# Substitutions in an antibody Fv directed at coenzyme PQQ synthesis protein D

The target was coenzyme PQQ synthesis protein D from Nitrospirota. Its site centred on β-strands and an adjoining loop, where hydrophobic side chains lay among polar and charged ones.

Target sequence: MAADDFIVTLSNQEACMSHAVQVSKEDLMSLSLLVPKQRQDVHSTMLDWESVVLNLSTGRYYTLNPVGALIWNQCQGDRSLAEILESVCREFDVPADQAHRDLMELMRHLEEEGLLHIERR

Starting Fv: VH: QVQLVQSGAEVKKPGASVKVSCKASGYSLRLINASWVRQAPGQGLEWMGWIVPVVDYISYNQKLQGRVTMTTDTSTSTAYMELRSLRSDDTAVYYCARKQEEYPGRKDYWGQGTLVTVSS VL: DIVMTQSPDSLAVSLGERATINCKSSQSLYDSNVNKNLLTWYQQKPGQPPKLLIYWASTRASGVPDRFSGSGSGTDFTLTISSLQAEDVAVYYCQSFNLGIQTFGQGTKLEIK

Here is the predicted structure of the unmutated complex.
């Protein structure tokens, strides 16, 4: 499973804050408790609006598309997944529920590959 | 299919330098990486170093005492290894390898090897 | 520096029989972040470059026959060939990976008895 599986449709006309497509208050509260942080033995850089990520512990490397790169670059241990989700919806024209599902799947994959840790408050 | 083609055999005198090239052909890899491994006649494999230029990462075998330099040229998909201050015990076949991390697996691609002979 | 020690140095096994090659590392190769042992097995036939057999101690590389398997964890690892074929005559190497530094064992020569 490659970290570049994250796909977010940029042509979507709905905004994350629209009445028709929203993340529940319960889900937003849950996300606010989760703070992702890149692990220290991981190297990354931006290349053409994508991120290239090397896990020095395993020798594997990954390419994250522009949405994944936006998410990854915010995984510094200083903001919650709720704040990151808001950033995705602000920067990309995508339904909030899709962005939420894709964000959580990306987080699970990145943690599974040893690239970050998600701290619960 | 991926092929790594190395430069041809070389004969060198002690104190000289050698630069071995390793060009990828028959494929389009977006990211270059290269491992260099040598094998003296009748001996086992010795890792020399690993370079991942896109993230500015290089590691070298400490035993080579700063005599090795690895570089890449992304425009030609070519990796280079230069070994300086050659000694007779540097006589070996020099291999390049590249790692391709295809989800869910892994593939290695190896060059054919380059014989470097160091003799007086 | 990690030291990788293989045993035996050479091994003769009859066709169709089981071959076992051991590899010990001077320190644990287990990475808890990914729950994997960072140990690789290579096969090298005369005049050829090495070929990847097993990575993460037990995961078979693409195209490697089912008769090859890897096992072990921490510091002790084993490569097993369940039914030796003539084409399996080669030298086998284990290799550690630790924060970009890669170390080969000395190799084990496998021959037909």
């Amino acid at each position: 499973m490659a970290a570049d599986d994250f796909i977010v449709t940029l042509s979507n006309q709905e905004a994350c804050m629209s009445h028709a497509v929203q993340v529940s208050k319960e889900d937003l509260m849950s996300l606010s408790l989760l703070v992702p942080k890149q692990r220290q033995d991981v190297h990354s850089t931006m290349l053409d609006w994508e991120s290239v990520v090397l896990n020095l512990s395993t020798g594997r490397y990954y390419t994250l598309n522009p949405v994944g790169a936006l998410i990854w670059n915010q995984c510094q241990g200083d903001r919650s997944l709720a704040e990151i989700l808001e950033s995705v919806c602000r920067e990309f024209d995508v339904p909030a529920d899709q962005a939420h599902r894709d964000l959580m799947e990306l987080m699970r994959h990145l943690e599974e590959e040893g690239l970050l840790h998600i701290e619960r408050r | 299919q991926v092929q790594l083609v190395q430069s041809g055999a070389e004969v060198k005198k002690p104190g000289a330098s050698v630069k071995v090239s390793c060009k990828a052909s028959g494929y389009s890899l977006r990211l270059i990486n290269a491992s260099w491994v040598r094998q003296a006649p009748g001996q086992g494999l010795e890792w020399m170093g690993w370079i991942v230029p896109v993230v500015d990462y290089i590691s070298y075998n400490q035993k080579l005492q700063g005599r090795v330099t690895m570089t890449t040229d992304t425009s030609t998909s070519t990796a280079y290894m230069e070994l300086r201050s050659l000694r007779s015990d540097d006589t070996a076949v020099y291999y390049c390898a590249r790692k391709q991390e295809e989800y869910p697996g892994r593939k290695d691609y190896w060059g054919q090897g380059t014989l470097v002979t160091v003799s007086s | 520096d990690i030291v990788m020690t293989q045993s035996p140095d050479s091994l003769a096994v009859s066709l169709g029989e089981r071959a076992t090659i051991n590899c010990k590392s001077s320190q644990s190769l287990y990475d808890s972040n990914v729950n994997k042992n960072l140990l690789t097995w290579y096969q090298q036939k005369p005049g050829q470059p090495p070929k990847l057999l097993i990575y993460w101690a037990s995961t078979r590389a693409s195209g490697v026959p089912d008769r090859f398997s890897g096992s072990g964890s921490g510091t002790d690892f084993t490569l097993t060939i369940s039914s030796l074929q003539a084409e399996d005559v080669a030298v086998y190497y284990c290799q550690s990976f630790n924060l970009g530094i890669q170390t080969f064992g000395q190799g084990t020569k496998l021959e037909i008895k």

Binder residues are prefixed HC (heavy chain) or LC (light chain), and unprefixed residues belong to the target. Numbering is sequential along each chain. Every structure and outcome came from a computational prediction of the interface, and none from a laboratory measurement. Each mutant was built on, and compared with, the best design so far, termed the incumbent.

## 1. HC Tyr57Leu

For this binder, HC Tyr57Leu was predicted to hinder binding. The tyrosine, in CDR-H2, had rested against Leu54 and Leu56, whereas leucine only grazed them. Hydrophobicity alone was apparently insufficient without the reach and broad face of a ring. The starting design remained the incumbent.

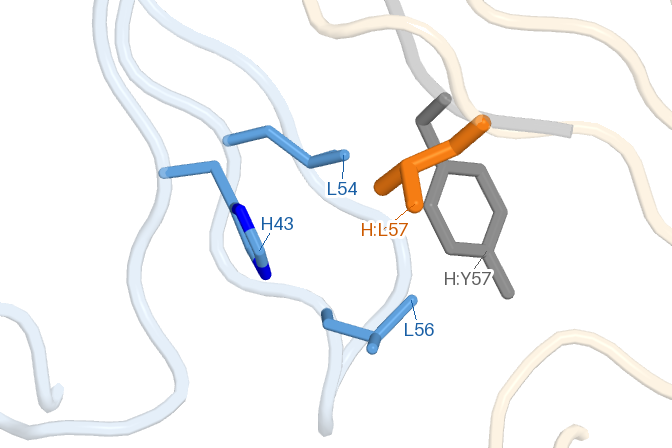
HC Tyr57Leu, with the old side chain in gray, the new one in orange, and target His43, Leu54 and Leu56 in blue. Each close-up shows one of several predicted models, with close polar atoms joined by dashes; the text follows the consensus of the predictions, so the two can differ.

## 2. LC Leu38Tyr

For the LC Leu38Tyr mutant, the predicted affinity declined sharply. The CDR-L1 leucine had lain against Thr58, but the mutant could not be placed reliably on the target. Tyrosine may have been too bulky beside this target loop, although no dependable contacts were available to confirm it. Leucine was retained.

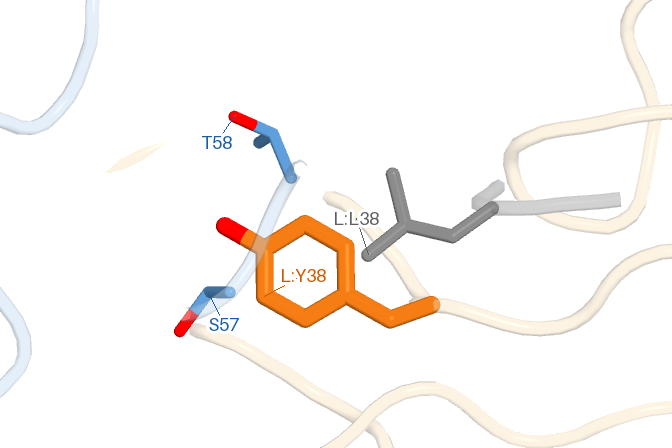
LC Leu38Tyr beside target Ser57 and Thr58.

## 3. HC Arg30Gln and LC Asn33Asp

The finding for HC Arg30Gln with LC Asn33Asp was that modelled binding deteriorated. In CDR-H1, glutamine gave up the arginine's salt bridge to Glu50 and found no stable partner. In CDR-L1, aspartate stayed against Arg39 and replaced a hydrogen bond with a salt bridge.

HC Leu31 also left Val52, while HC Val52, HC Val55 and LC Phe97 gained contacts with Leu54, Val52 and Leu56, respectively. The gains apparently did not offset the losses, but neither substitution could be blamed individually. Both were discarded.

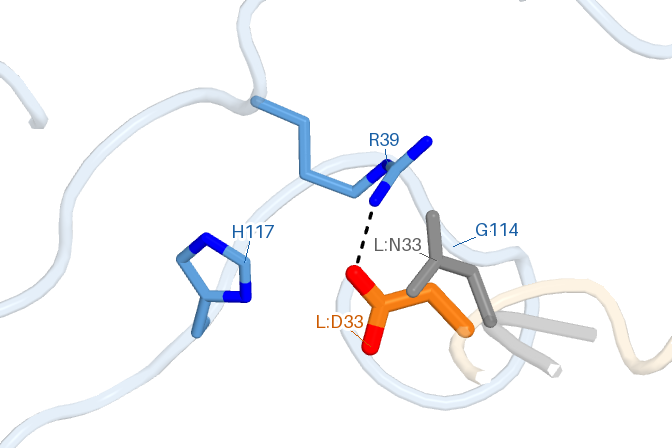
LC Asn33Asp with target Arg39, Gly114 and His117.

## 4. LC Val34Leu

In this binder, LC Val34Leu was expected to hinder binding. Valine and leucine at this CDR-L1 position both touched Thr58 and Glu113, and neighbouring LC Asn33 gained a contact with Gly114. These contacts did not explain the decline, and the incumbent was unchanged.

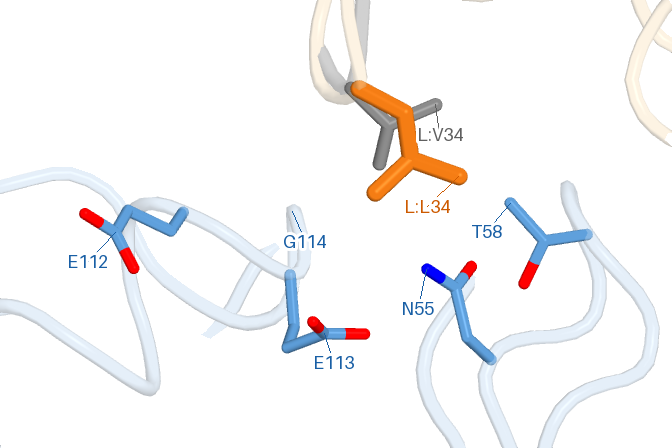
LC Val34Leu near target Thr58, Glu113 and Gly114.

## 5. HC Val55Ala

For the HC Val55Ala mutant, the computed affinity improved. Valine in CDR-H2 had contacted His43, Ser44 and Leu54. Alanine kept the Leu54 contact and, in a shifted pose, both it and HC Asp56 formed backbone hydrogen bonds to His43. The smaller side chain probably let the main chain settle closer to the target strand.

HC Val52 gained packing against Leu54, and HC Val54 against Tyr61. Meanwhile, HC Arg30 lost its salt bridge to Glu50, and HC Leu31 left Val52 and Tyr61, suggesting that these CDR-H1 contacts were dispensable in the new pose. This mutant became the incumbent.

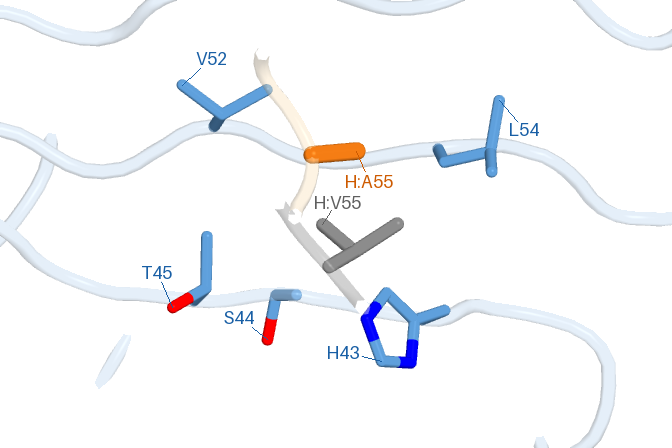
HC Val55Ala with target His43, Ser44, Thr45, Val52 and Leu54.

## 6. HC Val52Ile

The result for HC Val52Ile was a deterioration in predicted binding. Isoleucine preserved this CDR-H2 residue's contact with Leu54 and also reached Tyr61. The extra methylene may have crowded an already snug fit, though the contacts showed no evident defect. Valine was kept.

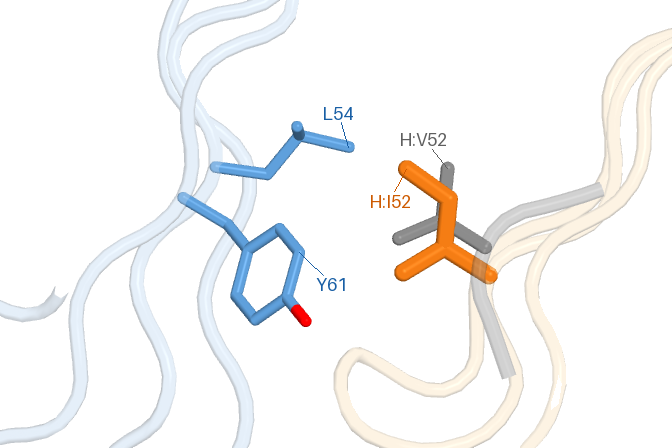
HC Val52Ile beside target Leu54 and Tyr61.

## 7. HC Trp50Ile and HC Tyr57Phe

For this binder, HC Trp50Ile together with HC Tyr57Phe was predicted to hinder binding severely. Within CDR-H2, tryptophan had covered Leu54 and Gly59, whereas isoleucine made no lasting contact. Phenylalanine preserved the tyrosine's contacts with His43, Leu54 and Leu56, and HC Asp56 newly touched Thr45. Loss of the large indole was a plausible cause, but the pairing could not separate it from loss of the tyrosine hydroxyl. Neither substitution was kept.

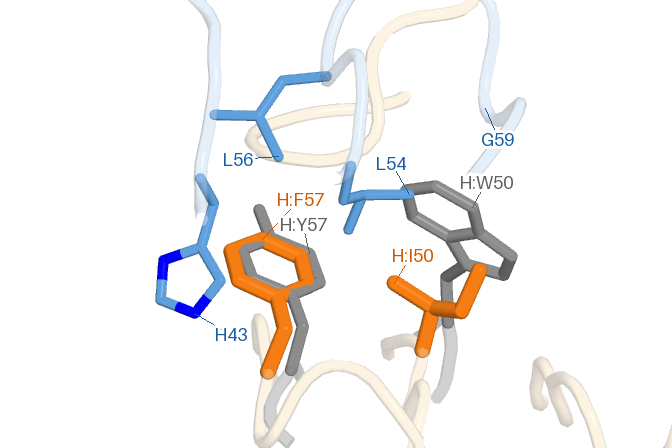
HC Trp50Ile and HC Tyr57Phe with target His43, Leu54, Leu56 and Gly59.

## 8. HC Val54Ile and LC Val34Leu

For the mutant combining HC Val54Ile and LC Val34Leu, the predicted affinity improved. Isoleucine in CDR-H2 met Val52 and Tyr61, as valine had, and may have filled that hydrophobic surface better. In CDR-L1, valine had touched only Thr58 in the incumbent, whereas leucine lay against Glu113 and Gly114. Nearby, LC Asp31 exchanged a hydrogen bond to Ser57 for a salt bridge to Arg39.

LC Val34Leu alone had been unfavourable in mutant 4, but that preceded HC Val55Ala and its change of pose. The gain therefore could not be assigned to either substitution. Both were carried forward in the new incumbent.

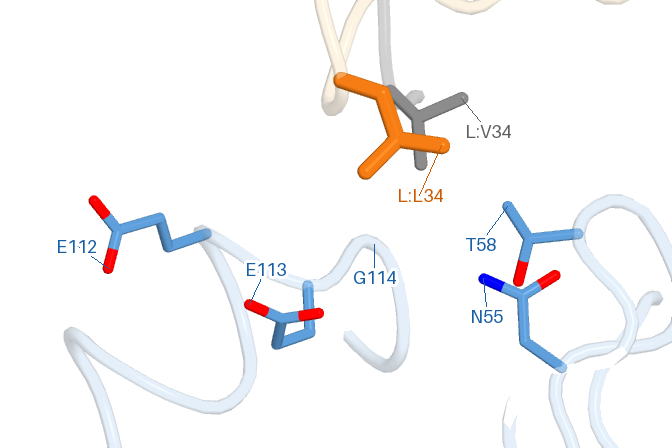
LC Val34Leu with target Asn55, Thr58, Glu112, Glu113 and Gly114.

## 9. LC Gln102Phe

The finding for LC Gln102Phe was that modelled binding deteriorated greatly. Neither residue at this CDR-L3 position engaged the target consistently, yet the pose shifted. LC Asn33 lost its hydrogen bond and packing with Arg39, and LC Leu34 traded Glu113 for Thr58. The aromatic ring presumably acted indirectly, perhaps by disturbing the arrangement of the binder's loops. Glutamine was retained.

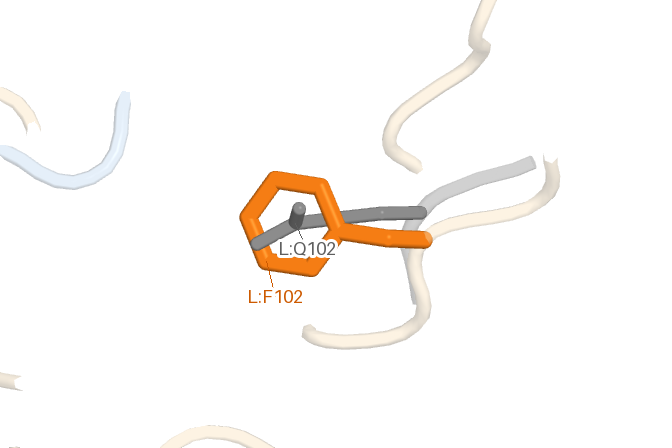
LC Gln102Phe, with no target residue near enough to be drawn.

## 10. HC Asn33Tyr

In this binder, HC Asn33Tyr was expected to hinder binding strongly. The CDR-H1 asparagine, hydrogen-bonded to Tyr61 in the starting design, had no persistent target contact in the incumbent. Tyrosine merely brushed Gly59, and the main-chain hydrogen bond between LC Leu99 and Leu56 disappeared. The added bulk may have disrupted the seating of the target loop. The mutant was set aside.

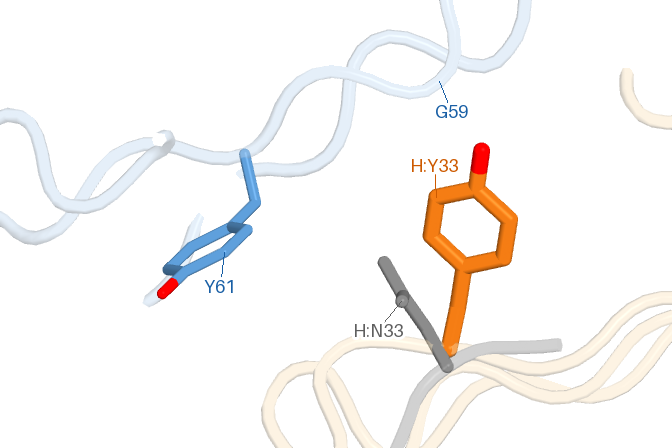
HC Asn33Tyr near target Gly59 and Tyr61.

## 11. HC Asp56Leu

For the HC Asp56Leu mutant, the computed affinity held roughly steady. This CDR-H2 position exchanged its backbone hydrogen bond to His43 for packing against Thr45, while LC Leu34 lost contact with Gly114. The new nonpolar contact may have balanced those losses. The incumbent kept its aspartate.

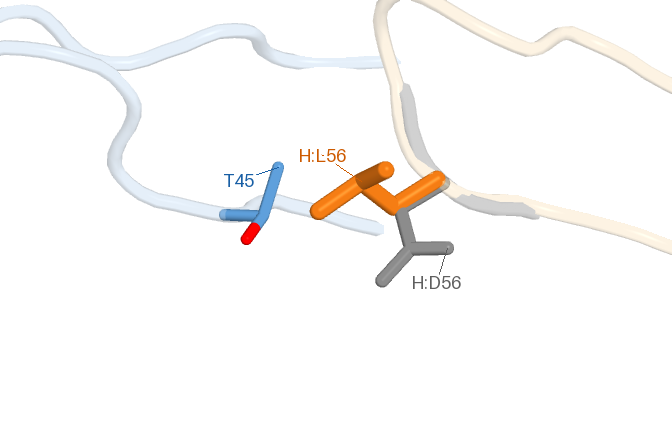
HC Asp56Leu beside target Thr45.

## 12. HC Trp50Leu

The result for HC Trp50Leu was a large deterioration in predicted binding. Tryptophan had spanned Leu54 and Gly59, and with leucine no trustworthy arrangement of the complex emerged. Glycine leaves backbone exposed, which a flat indole can cover well. This single substitution, consistent with mutant 7, suggested that a smaller aliphatic side chain could not serve that role. Tryptophan was retained.

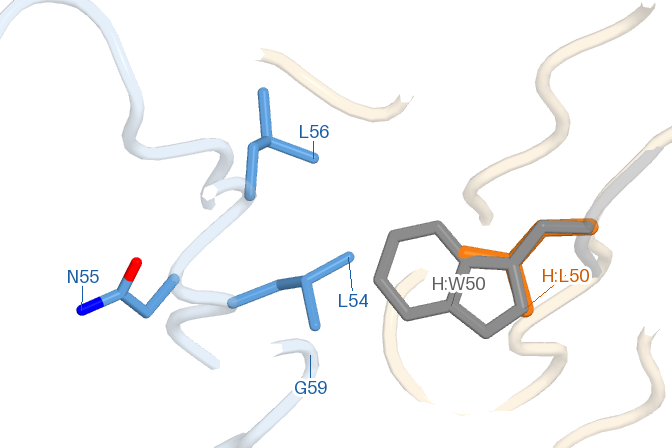
HC Trp50Leu with target Leu54, Asn55, Leu56 and Gly59.

## 13. HC Tyr57Asp

For this binder, HC Tyr57Asp was predicted to hinder binding severely. Tyrosine had lain across His43, Leu54 and Leu56, whereas the mutant's position on the target was uncertain. A short, charged side chain was probably a poor match for the two leucines, in keeping with the preference for a ring inferred from mutant 1. The incumbent stood.

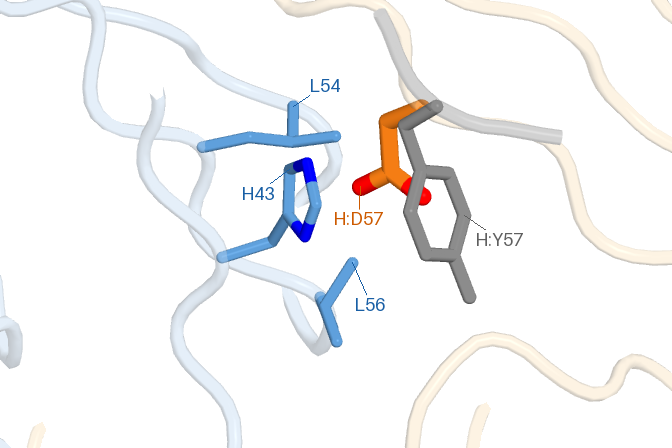
HC Tyr57Asp, with the mutant superimposed on the earlier design's pose, beside target His43, Leu54 and Leu56.

## 14. HC Glu101Pro and HC Gly105Asn

For the mutant combining HC Glu101Pro and HC Gly105Asn, both in CDR-H3, the predicted affinity was essentially unchanged. Proline lost the glutamate's salt bridge to Arg60 but still touched that residue and added Gly59. Asparagine, like the glycine before it, had no stable target partner.

As the pose shifted, HC Glu102 met Thr58 and HC Tyr103 met Arg60, while LC Asn33 released Arg39 and LC Leu34 left Glu113. Heavy-chain gains appeared to offset light-chain losses, and neither substitution was adopted.

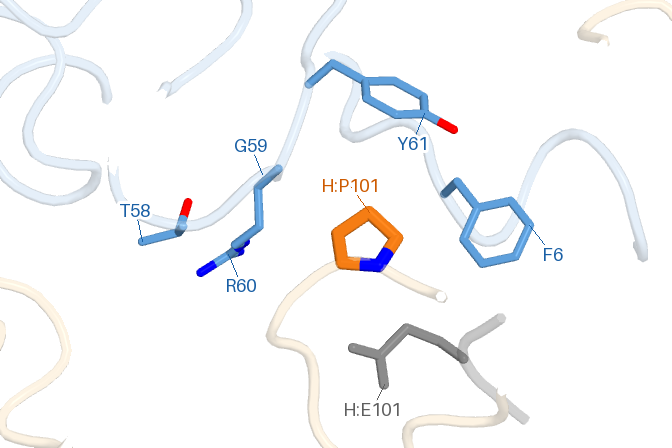
HC Glu101Pro, with the old binder superimposed on the new pose, near target Thr58, Gly59, Arg60 and Tyr61.

## Final design and interface preferences

The best design was mutant 8, which carried HC Val54Ile, HC Val55Ala and LC Val34Leu. Its predicted binding was far better than that of the starting Fv, and its interface was modelled with moderate confidence.

Final Fv: VH: QVQLVQSGAEVKKPGASVKVSCKASGYSLRLINASWVRQAPGQGLEWMGWIVPIADYISYNQKLQGRVTMTTDTSTSTAYMELRSLRSDDTAVYYCARKQEEYPGRKDYWGQGTLVTVSS VL: DIVMTQSPDSLAVSLGERATINCKSSQSLYDSNLNKNLLTWYQQKPGQPPKLLIYWASTRASGVPDRFSGSGSGTDFTLTISSLQAEDVAVYYCQSFNLGIQTFGQGTKLEIK

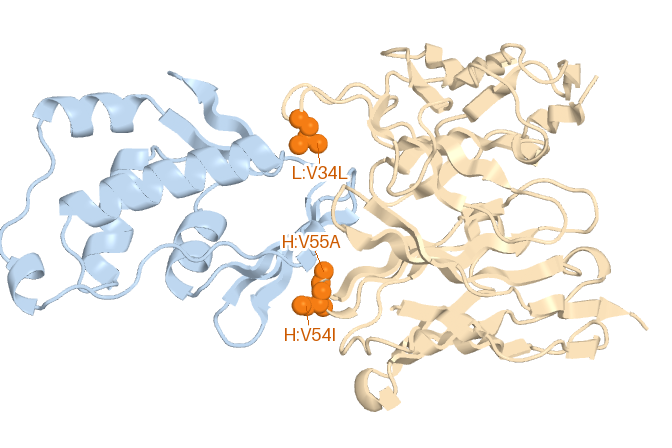
The final complex, with the target in pale blue, the binder in pale orange, and side chains differing from the start as orange spheres.

The predictions favoured a hydrophobic CDR-H2 surface over target Val52, Leu54, Leu56 and Tyr61. Large aromatics suited HC positions 50 and 57, valine suited HC 52, and alanine at HC 55 appeared to permit backbone hydrogen bonding to His43. HC Ile54 and LC Leu34 were supported only as a pair.

Around this core, LC Asp31 and LC Asn33 offered polar partners to Arg39, LC Phe97 covered Leu56 and Gly59, and LC Leu99 and LC Gly100 hydrogen-bonded to the Leu56 backbone. HC Glu101 paired with Arg60, although it and HC Asp56 could each be replaced at little predicted cost in the mutants examined.

The predictions disfavoured removing the rings at HC 50 or 57, enlarging HC 52, and introducing aromatics at HC 33, LC 38 or LC 102, even where the existing side chain had no stable contact with the target.